Biochemist: The surface our binder covers is a set of strands and neighboring loops on a DUF1573 domain-containing protein from Chitinophagaceae.

The target sequence, possibly one domain of that protein, is: MKAILLLSAAAVTLAACNANDSSAGAQSDSAHRARAEQVMQDTANFTTIEWLDSTNQDLGKVMMGAKVEVVWRFRNSGNKPLVIERAQPGCGCTVAEKPEAPIAPGGEGRIRATFDSEGRAGSNHKNVLVMANTKPRQDHDLQFSIEVGNQ

The starting minibinder, 70 residues long, is: SEELRQILRRIRNRFEDIEENIRELRQVIRRALESGPSPDELREIRRRIRNLFEQIEFLLEFIRRVIARA

The two are predicted to dock like this:
């Protein structure tokens, strides 16, 4: 008795959902709206990021062979968890580190990069590219410059 | 549009970074072949190759997301 009633209620619910005769045009419009809603739902999970350090840092002069660290602190200034999805150095001379766990709203984190100055005498302009669930843009270009002395 | 132009510039800049890293990798490999590669040089070559693949993945993901929003 209970199983039969539950099955009947489900069948009626499905039949009612499928019996949308105003929806031949609405099914076509529904497909377009479902696509648009999917795109908007993706941005609904986005937050904002506030960089607490300059995104273009001048590290001054170092002697060749030094390994130089630069840090970009940030805060999740929005109301969704902040995910640093990628932190990609623009040069093989640079290694980048990022938080692996999501950053809660109001929480802080940092991107750290280490630059190897060996073989790079003179002016160096390097970066770390960050991809995150942020608006209005998902990509962030964290830059640094350094003058490497030669012998 | 201005939005499209900015997107194309960002793609171009990522390609330029990749091209420079390929040139540098070629130089590192050439020097290692001339001198016989040490274990440290082989680790550096592997790291640079991994970094290059990761750069390409970043660019592809950026392009995929731009297409999804268009």
């Amino acid at each position: 008795m209970k199983a039969i009633l539950l099955l009947s209620a489900a069948a009626v619910t499905l039949a009612a959902c499928n019996a949308n005769d105003s929806s031949a045009g609405a099914q076509s419009d529904s497909a377009h709206r479902a696509r648009a809603e999917q795109v908007m739902q993706d941005t609904a999970n986005f937050t904002t990021i506030e960089w607490l350090d300059s995104t273009n840092q001048d590290l001054g002069k170092v002697m060749m062979g030094a390994k130089v660290e630069v840090v970009w602190r940030f805060r999740n200034s929005g109301n969704k968890p902040l995910v640093i999805e990628r932190a990609q150095p623009g040069c093989g001379c640079t290694v980048a580190e990022k938080p692996e766990a999501p950053i809660a709203p109001g929480g802080e984190g940092r991107i750290r990069a280490t630059f190897d100055s060996e073989g790079r005498a003179g002016s160096n302009h390097k970066n770390v590219l960050v991809m995150a669930n942020t608006k209005p843009r998902q990509d962030h270009d964290l830059q640094f410059s350094i003058e490497v002395g030669n012998q | 549009s201005e939005e499209l132009r900015q997107i194309l510039r960002r793609i171009r800049n990522r390609f330029e970074d990749i091209e420079e890293n390929i040139r540098e990798l070629r130089q590192v490999i050439r020097r290692a072949l001339e001198s016989g590669p040490s274990p440290d040089e082989l680790r550096e070559i592997r790291r640079r190759i991994r970094n290059l693949f990761e750069q390409i993945e970043f660019l592809l993901e950026f392009i995929r997301r731009v297409i999804a929003r268009a």

What does that surface offer?

Structural biologist: The target has hydrophobic L129 and M131 on a strand, exposed backbone along the G90 to G92 loop, and charged residues including E85, R86, R120 and D139. Both binder helices lie against it. All structures and binding outcomes here are computed predictions, with nothing measured experimentally.

Biochemist: What's the predicted binding verdict on the first trial, R to N at position 47? Binder R47 hydrogen-bonds to the target's G92 backbone and rests against V95.

Structural biologist: Indifferent: no real change is predicted, so the starting design remains the current lead. N47 makes no lasting contact, which suggests that the arginine's interactions are dispensable.

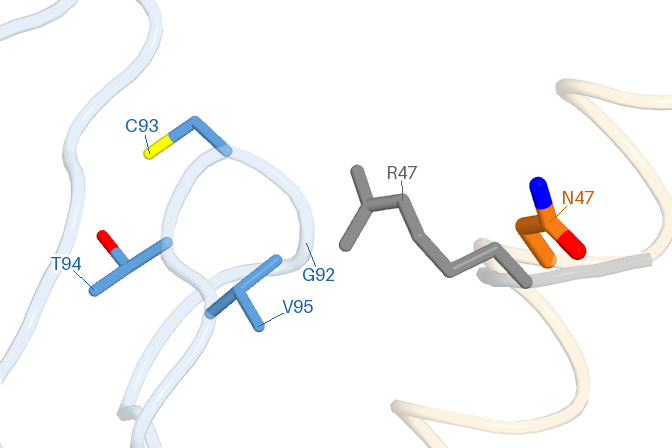
R to N at position 47 near target G92 to V95, with the old side chain gray, the new one orange and target residues blue. Here and below, any dashes link polar atoms that lie close in one sampled model; only those that persist from model to model count as bonds in the text.

Biochemist: In the first helix, R14 lies against target L129. If we swap R to F at position 14, does the binder hold on any differently?

Structural biologist: Yes, it is predicted to hold on better, and this becomes the current lead. F14 also meets L129, now joined by binder R10. An aromatic ring probably suits that leucine better than a charged side chain does.

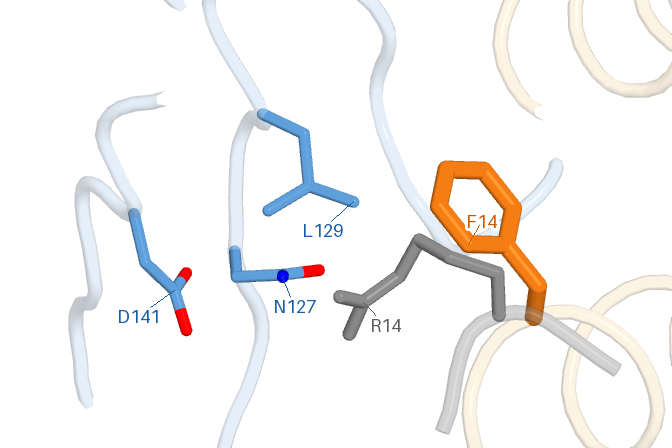
R to F at position 14, with target N127, L129 and D141.

Biochemist: In the second helix, F58 touches target R86, Q88, L129, V130 and M131. Will the target be bound less tightly after F to K at position 58?

Structural biologist: Yes, far less tightly in the prediction, so F58 stays. No reliable binding arrangement emerges. Lysine likely puts a charge where a broad nonpolar surface is needed.

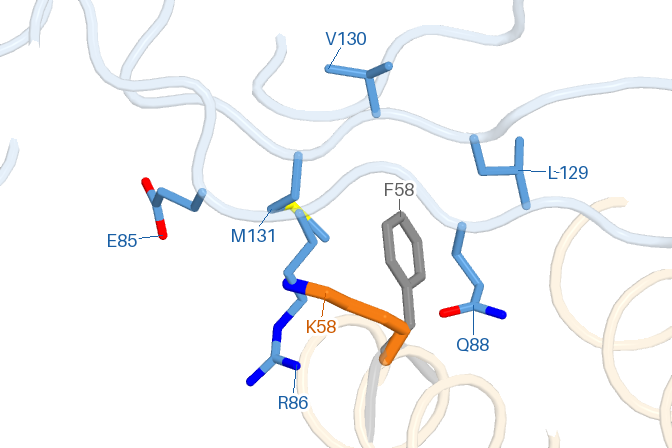
F to K at position 58, overlaid on the earlier pose, with target R86, Q88, L129 and M131.

Biochemist: Binder R65 forms a salt bridge with target E85, touches M131 and hydrogen-bonds to Q138. Relative to the current lead, does R to W at position 65 make a tighter or looser binder?

Structural biologist: Much looser, as modelled, and the replacement is dropped. The binder cannot be placed with confidence. Tryptophan cannot pair with E85's charge, which may explain the loss.

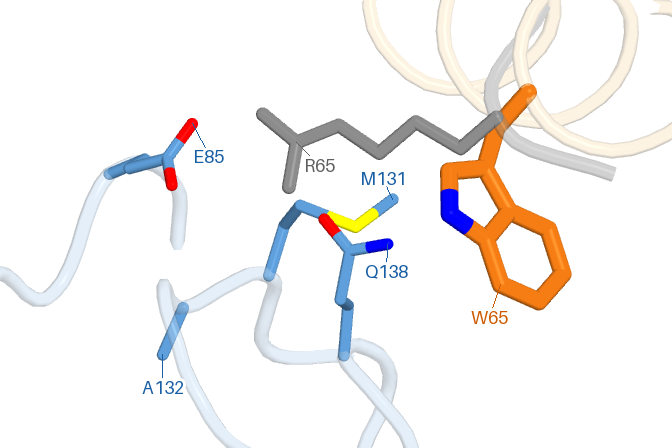
R to W at position 65, overlaid on the earlier pose, with target E85, M131 and Q138.

Biochemist: Binder N51 only grazes target Q88. What's the verdict on N to T at position 51?

Structural biologist: Unfavorable: much weaker predicted binding, so N51 stays. T51 brushes target Q88 and G92. Binder E57 loses its salt bridge to target R86, while binder E20 gains one to target K126. These contacts don't explain so large a drop.

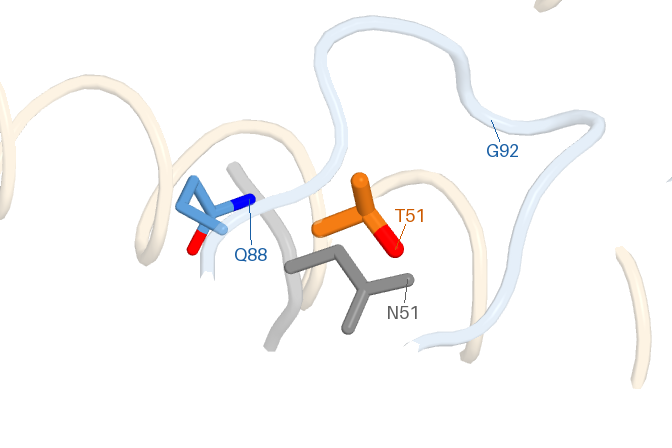
N to T at position 51, with target Q88 and G92.

Biochemist: Binder Q55 leans on target Q88 and hydrogen-bonds to the G90 backbone. With Q to G at position 55, does it hold on any differently?

Structural biologist: Yes, it is predicted to lose much of its hold, and the current lead stands. There is no dependable pose. Removing the side chain probably leaves a gap, and glycine can also destabilize a helix.

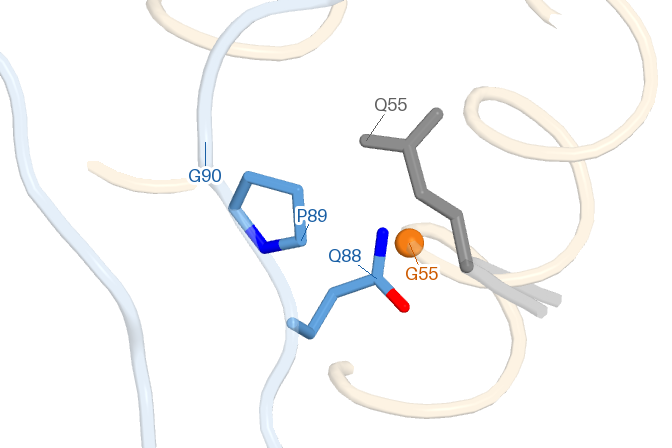
Q to G at position 55, with target Q88, P89 and G90.

Biochemist: Binder E54 makes only glancing contact with target Q88. Will the target be bound less tightly after E to L at position 54?

Structural biologist: Yes, far less tightly by the computation, so E54 stays. The variant's placement is uncertain, and the glutamate's faint contact offers no clear explanation.

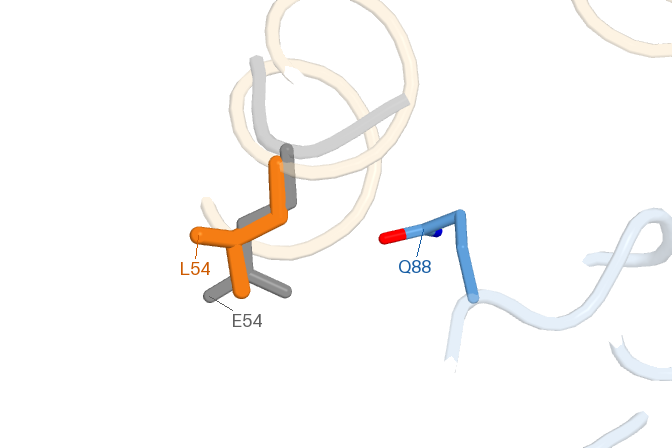
E to L at position 54, overlaid on the earlier pose, with target Q88.

Biochemist: Binder F62 sits against target M131 and D139. Is binding tighter or looser with F to Y at position 62?

Structural biologist: Looser, the prediction says, so F62 stays. Y62 adds contact with target L129 and a hydrogen bond to D139. However, binder Q55, E57 and F58 lose contacts with target Q88, R86 and V130, respectively. Accommodating the hydroxyl may disturb the fit along the helix.

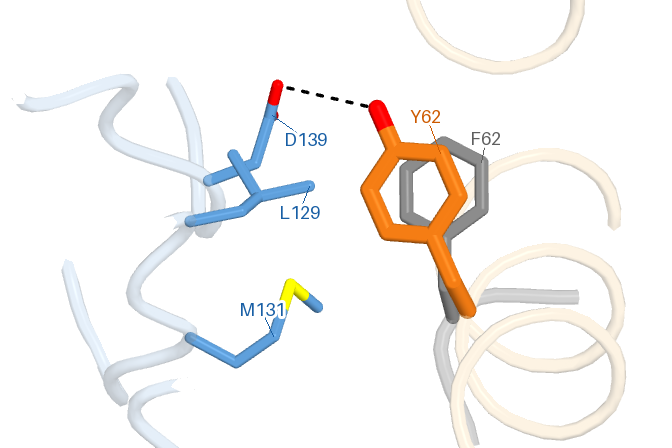
F to Y at position 62, with target L129, M131 and D139.

Biochemist: Binder N21 hydrogen-bonds to the target backbone at G90 and G92. What's the verdict on N to D at position 21?

Structural biologist: Unfavorable: weaker computed binding, so N21 is retained. D21 keeps the bond to G92 but loses the one to G90, and binder R47 also lets go of G92. Asparagine can donate hydrogen bonds to backbone carbonyls while charged aspartate cannot, which plausibly matters here.

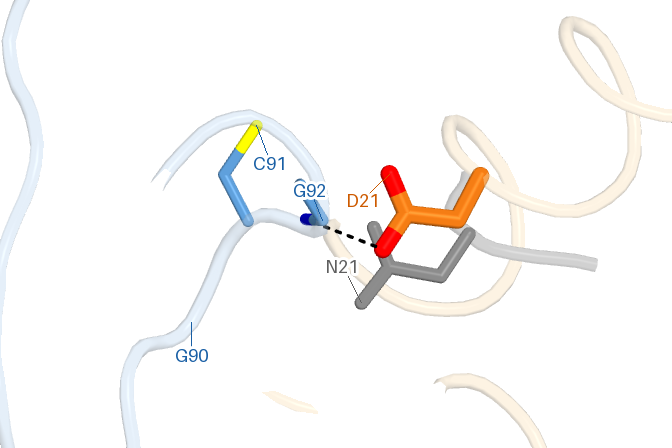
N to D at position 21, with target G90, C91 and G92.

Biochemist: Binder E24 forms a salt bridge with target R120. Does E to Q at position 24 change the binder's hold?

Structural biologist: Yes, the predicted hold weakens greatly, and E24 stays. No trustworthy pose emerges. Glutamine is similar in size but neutral, so the charge pairing is probably what counts.

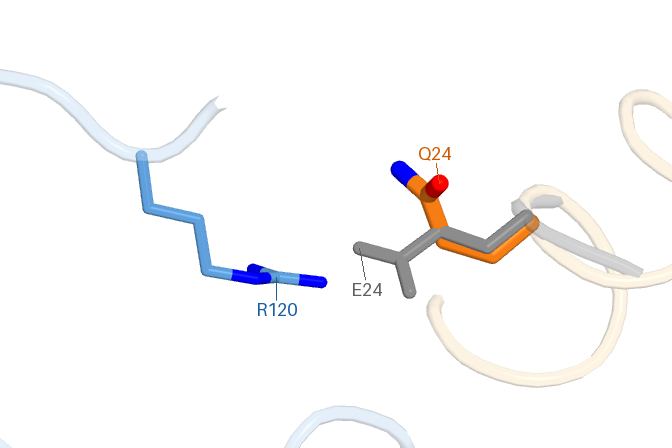
E to Q at position 24, overlaid on the earlier pose, with target R120.

Biochemist: Binder Q6 just reaches target R137. Will the target be bound less tightly after Q to R at position 6?

Structural biologist: No, more tightly in the prediction, and R6 joins F14 in the current lead. It lies against R137 and forms a salt bridge with target D139, while binder R10 no longer sits close to R137. The new pairing seems to outweigh any repulsion between R6 and R137.

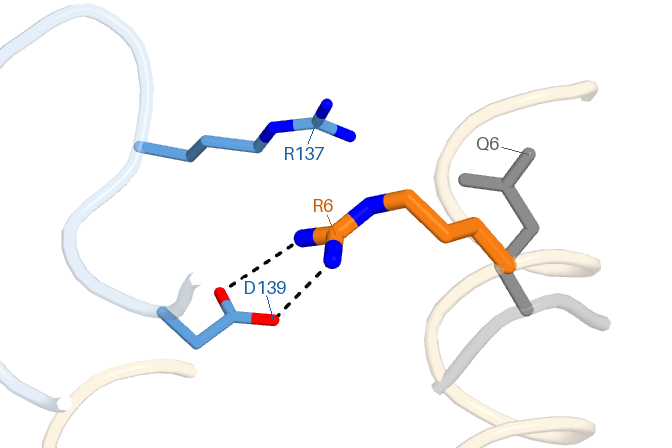
Q to R at position 6, with target R137 and D139.

Biochemist: Take F to M at position 58 together with F to W at position 62. Binder F58 covers target R86, Q88 and L129 through M131, while F62 meets M131 and D139. Tighter or looser?

Structural biologist: Much looser, as predicted, so both phenylalanines stay. The new side chains touch the same target residues, so contacts alone don't explain it. Their shapes may fit poorly, but neither replacement can be singled out.

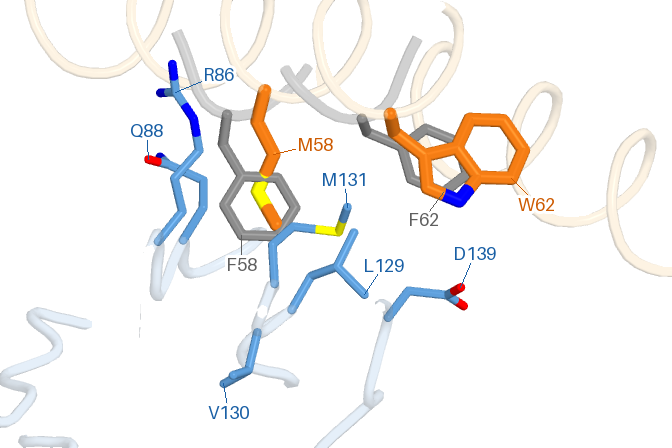
F to M at position 58 and F to W at position 62, with target R86, Q88, L129, M131 and D139.

Biochemist: What's the verdict on R to W at position 65 now that the current lead carries R6? Binder R65 still engages target E85, M131 and Q138.

Structural biologist: Unfavorable: predicted binding is again much weaker, and R65 stays. W65 touches and hydrogen-bonds to Q138, but the E85 salt bridge and M131 contact are gone. Both trials suggest that tryptophan cannot stand in for arginine's charge and reach.

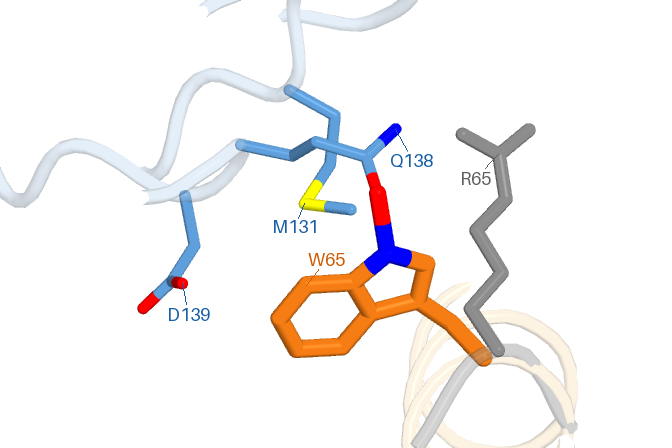
R to W at position 65, with the old binder overlaid on the new pose near target M131, Q138 and D139.

Biochemist: And F to Y at position 62 in this background, where binder F62 still meets target M131 and D139? Does it hold on any differently?

Structural biologist: Yes, its modelled hold weakens, leaving the current lead unchanged. Y62 keeps both contacts, this time without a hydrogen bond. Binder F58 again loses target V130, and binder R65 trades target Q138 for target M40. The hydroxyl again appears to unsettle its neighbors.

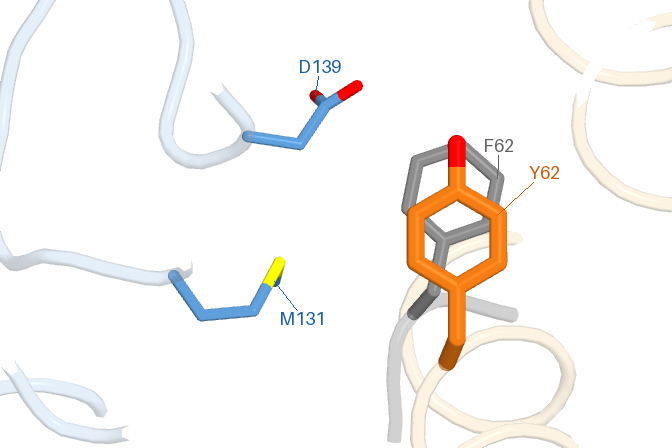
F to Y at position 62, with target M131 and D139.

Biochemist: Binder R10 touches target L129 and pairs with D139, while binder N13 has no consistent partner. Will the target be bound less tightly after R to I at position 10 plus N to Q at position 13?

Structural biologist: No, tighter binding is predicted, and both enter the current lead. I10 rests on target L129 and D141, while Q13 meets target N127 and hydrogen-bonds to Q143. The pose shifts, bringing binder F14 against target Q88 and G90, though some second-helix contacts are lost. Nonpolar packing and the new hydrogen bond may both help, but their contributions can't be separated.

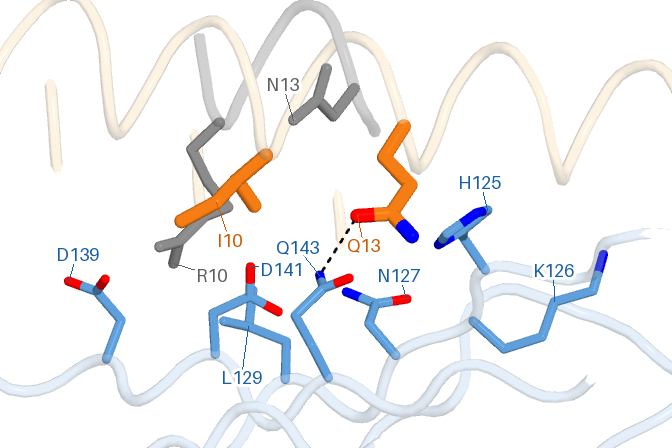
R to I at position 10 and N to Q at position 13, with target N127, L129, D139, D141 and Q143.

Biochemist: Binder Q55 now just hydrogen-bonds to the target's G90 backbone. Relative to the current lead, is Q to I at position 55 tighter or looser?

Structural biologist: Tighter, by the prediction, so I55 is carried forward. It nestles against G90, while binder D17 gains a salt bridge to target K126 and binder N21 meets target C91. Taken with the glycine trial, this suggests that filling the space matters more than the hydrogen bond.

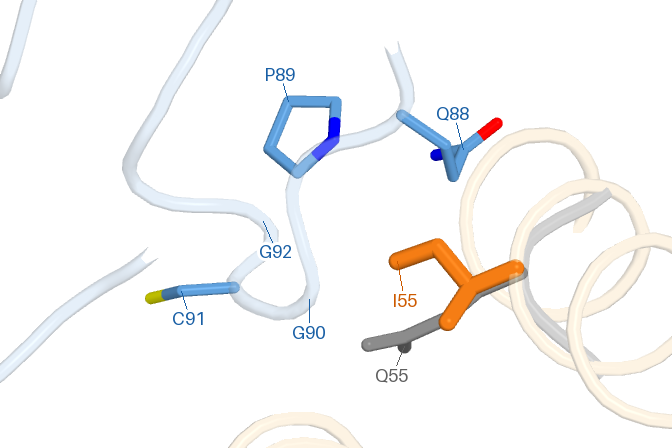
Q to I at position 55, with the old binder overlaid on the new pose near target Q88 to G92.

Biochemist: Binder D17 lies against target G90 and C91 and pairs with K126. What's the verdict on D to L at position 17?

Structural biologist: Unfavorable: much weaker binding is expected, so D17 stays. The variant has no convincing placement. Leucine cannot form the salt bridge and may be too bulky beside the loop.

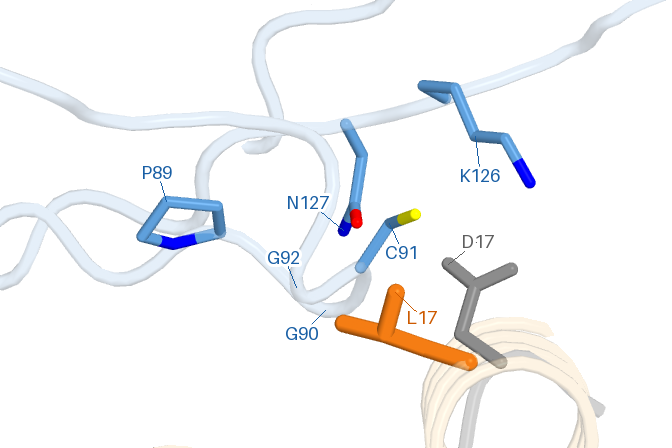
D to L at position 17, overlaid on the earlier pose, with target G90, C91 and K126.

Biochemist: Which design comes out best overall?

Structural biologist: The one carrying R6, I10, Q13, F14 and I55, which is predicted to bind far better than the start.

Its sequence is: SEELRRILRIIRQFFEDIEENIRELRQVIRRALESGPSPDELREIRRRIRNLFEIIEFLLEFIRRVIARA

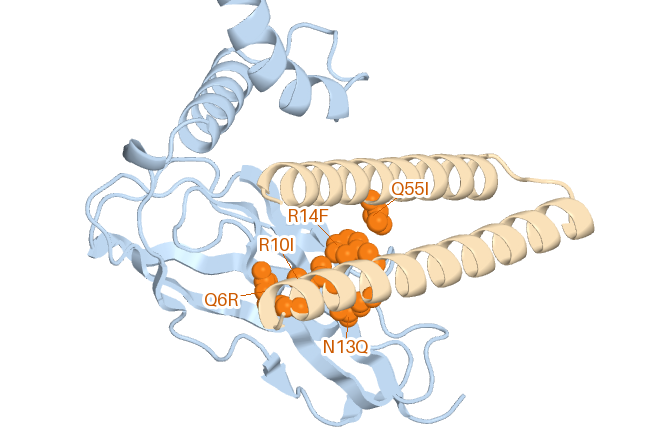
The final complex, with the target pale blue, the binder pale orange and side chains that differ from the start as orange spheres.

Biochemist: So what does this target want from a binder?

Structural biologist: The predictions favor a nonpolar center, with binder I10, F14, F58 and F62 gathered around target L129, and the last two also covering M131. At the target's G90 to G92 loop, they favor isoleucine at position 55 for packing and asparagine at 21 for backbone hydrogen bonds. Binder Q13 adds polar contacts with target H125 and Q143, though its benefit is seen only together with I10.

Around that center they favor complementary charges: binder R6 with target D139, binder D17 with target K126, binder E24 with target R120, and binder R65 with target E85.

They disfavor removing the charge at 17, 24 or 65, or introducing aspartate at 21, glycine at 55, lysine at 58 or tyrosine at 62. Methionine at 58 combined with tryptophan at 62 also fares poorly. Position 47 tolerates asparagine despite losing its contacts, whereas the predictions favor keeping N51 and E54, however little they touch the target.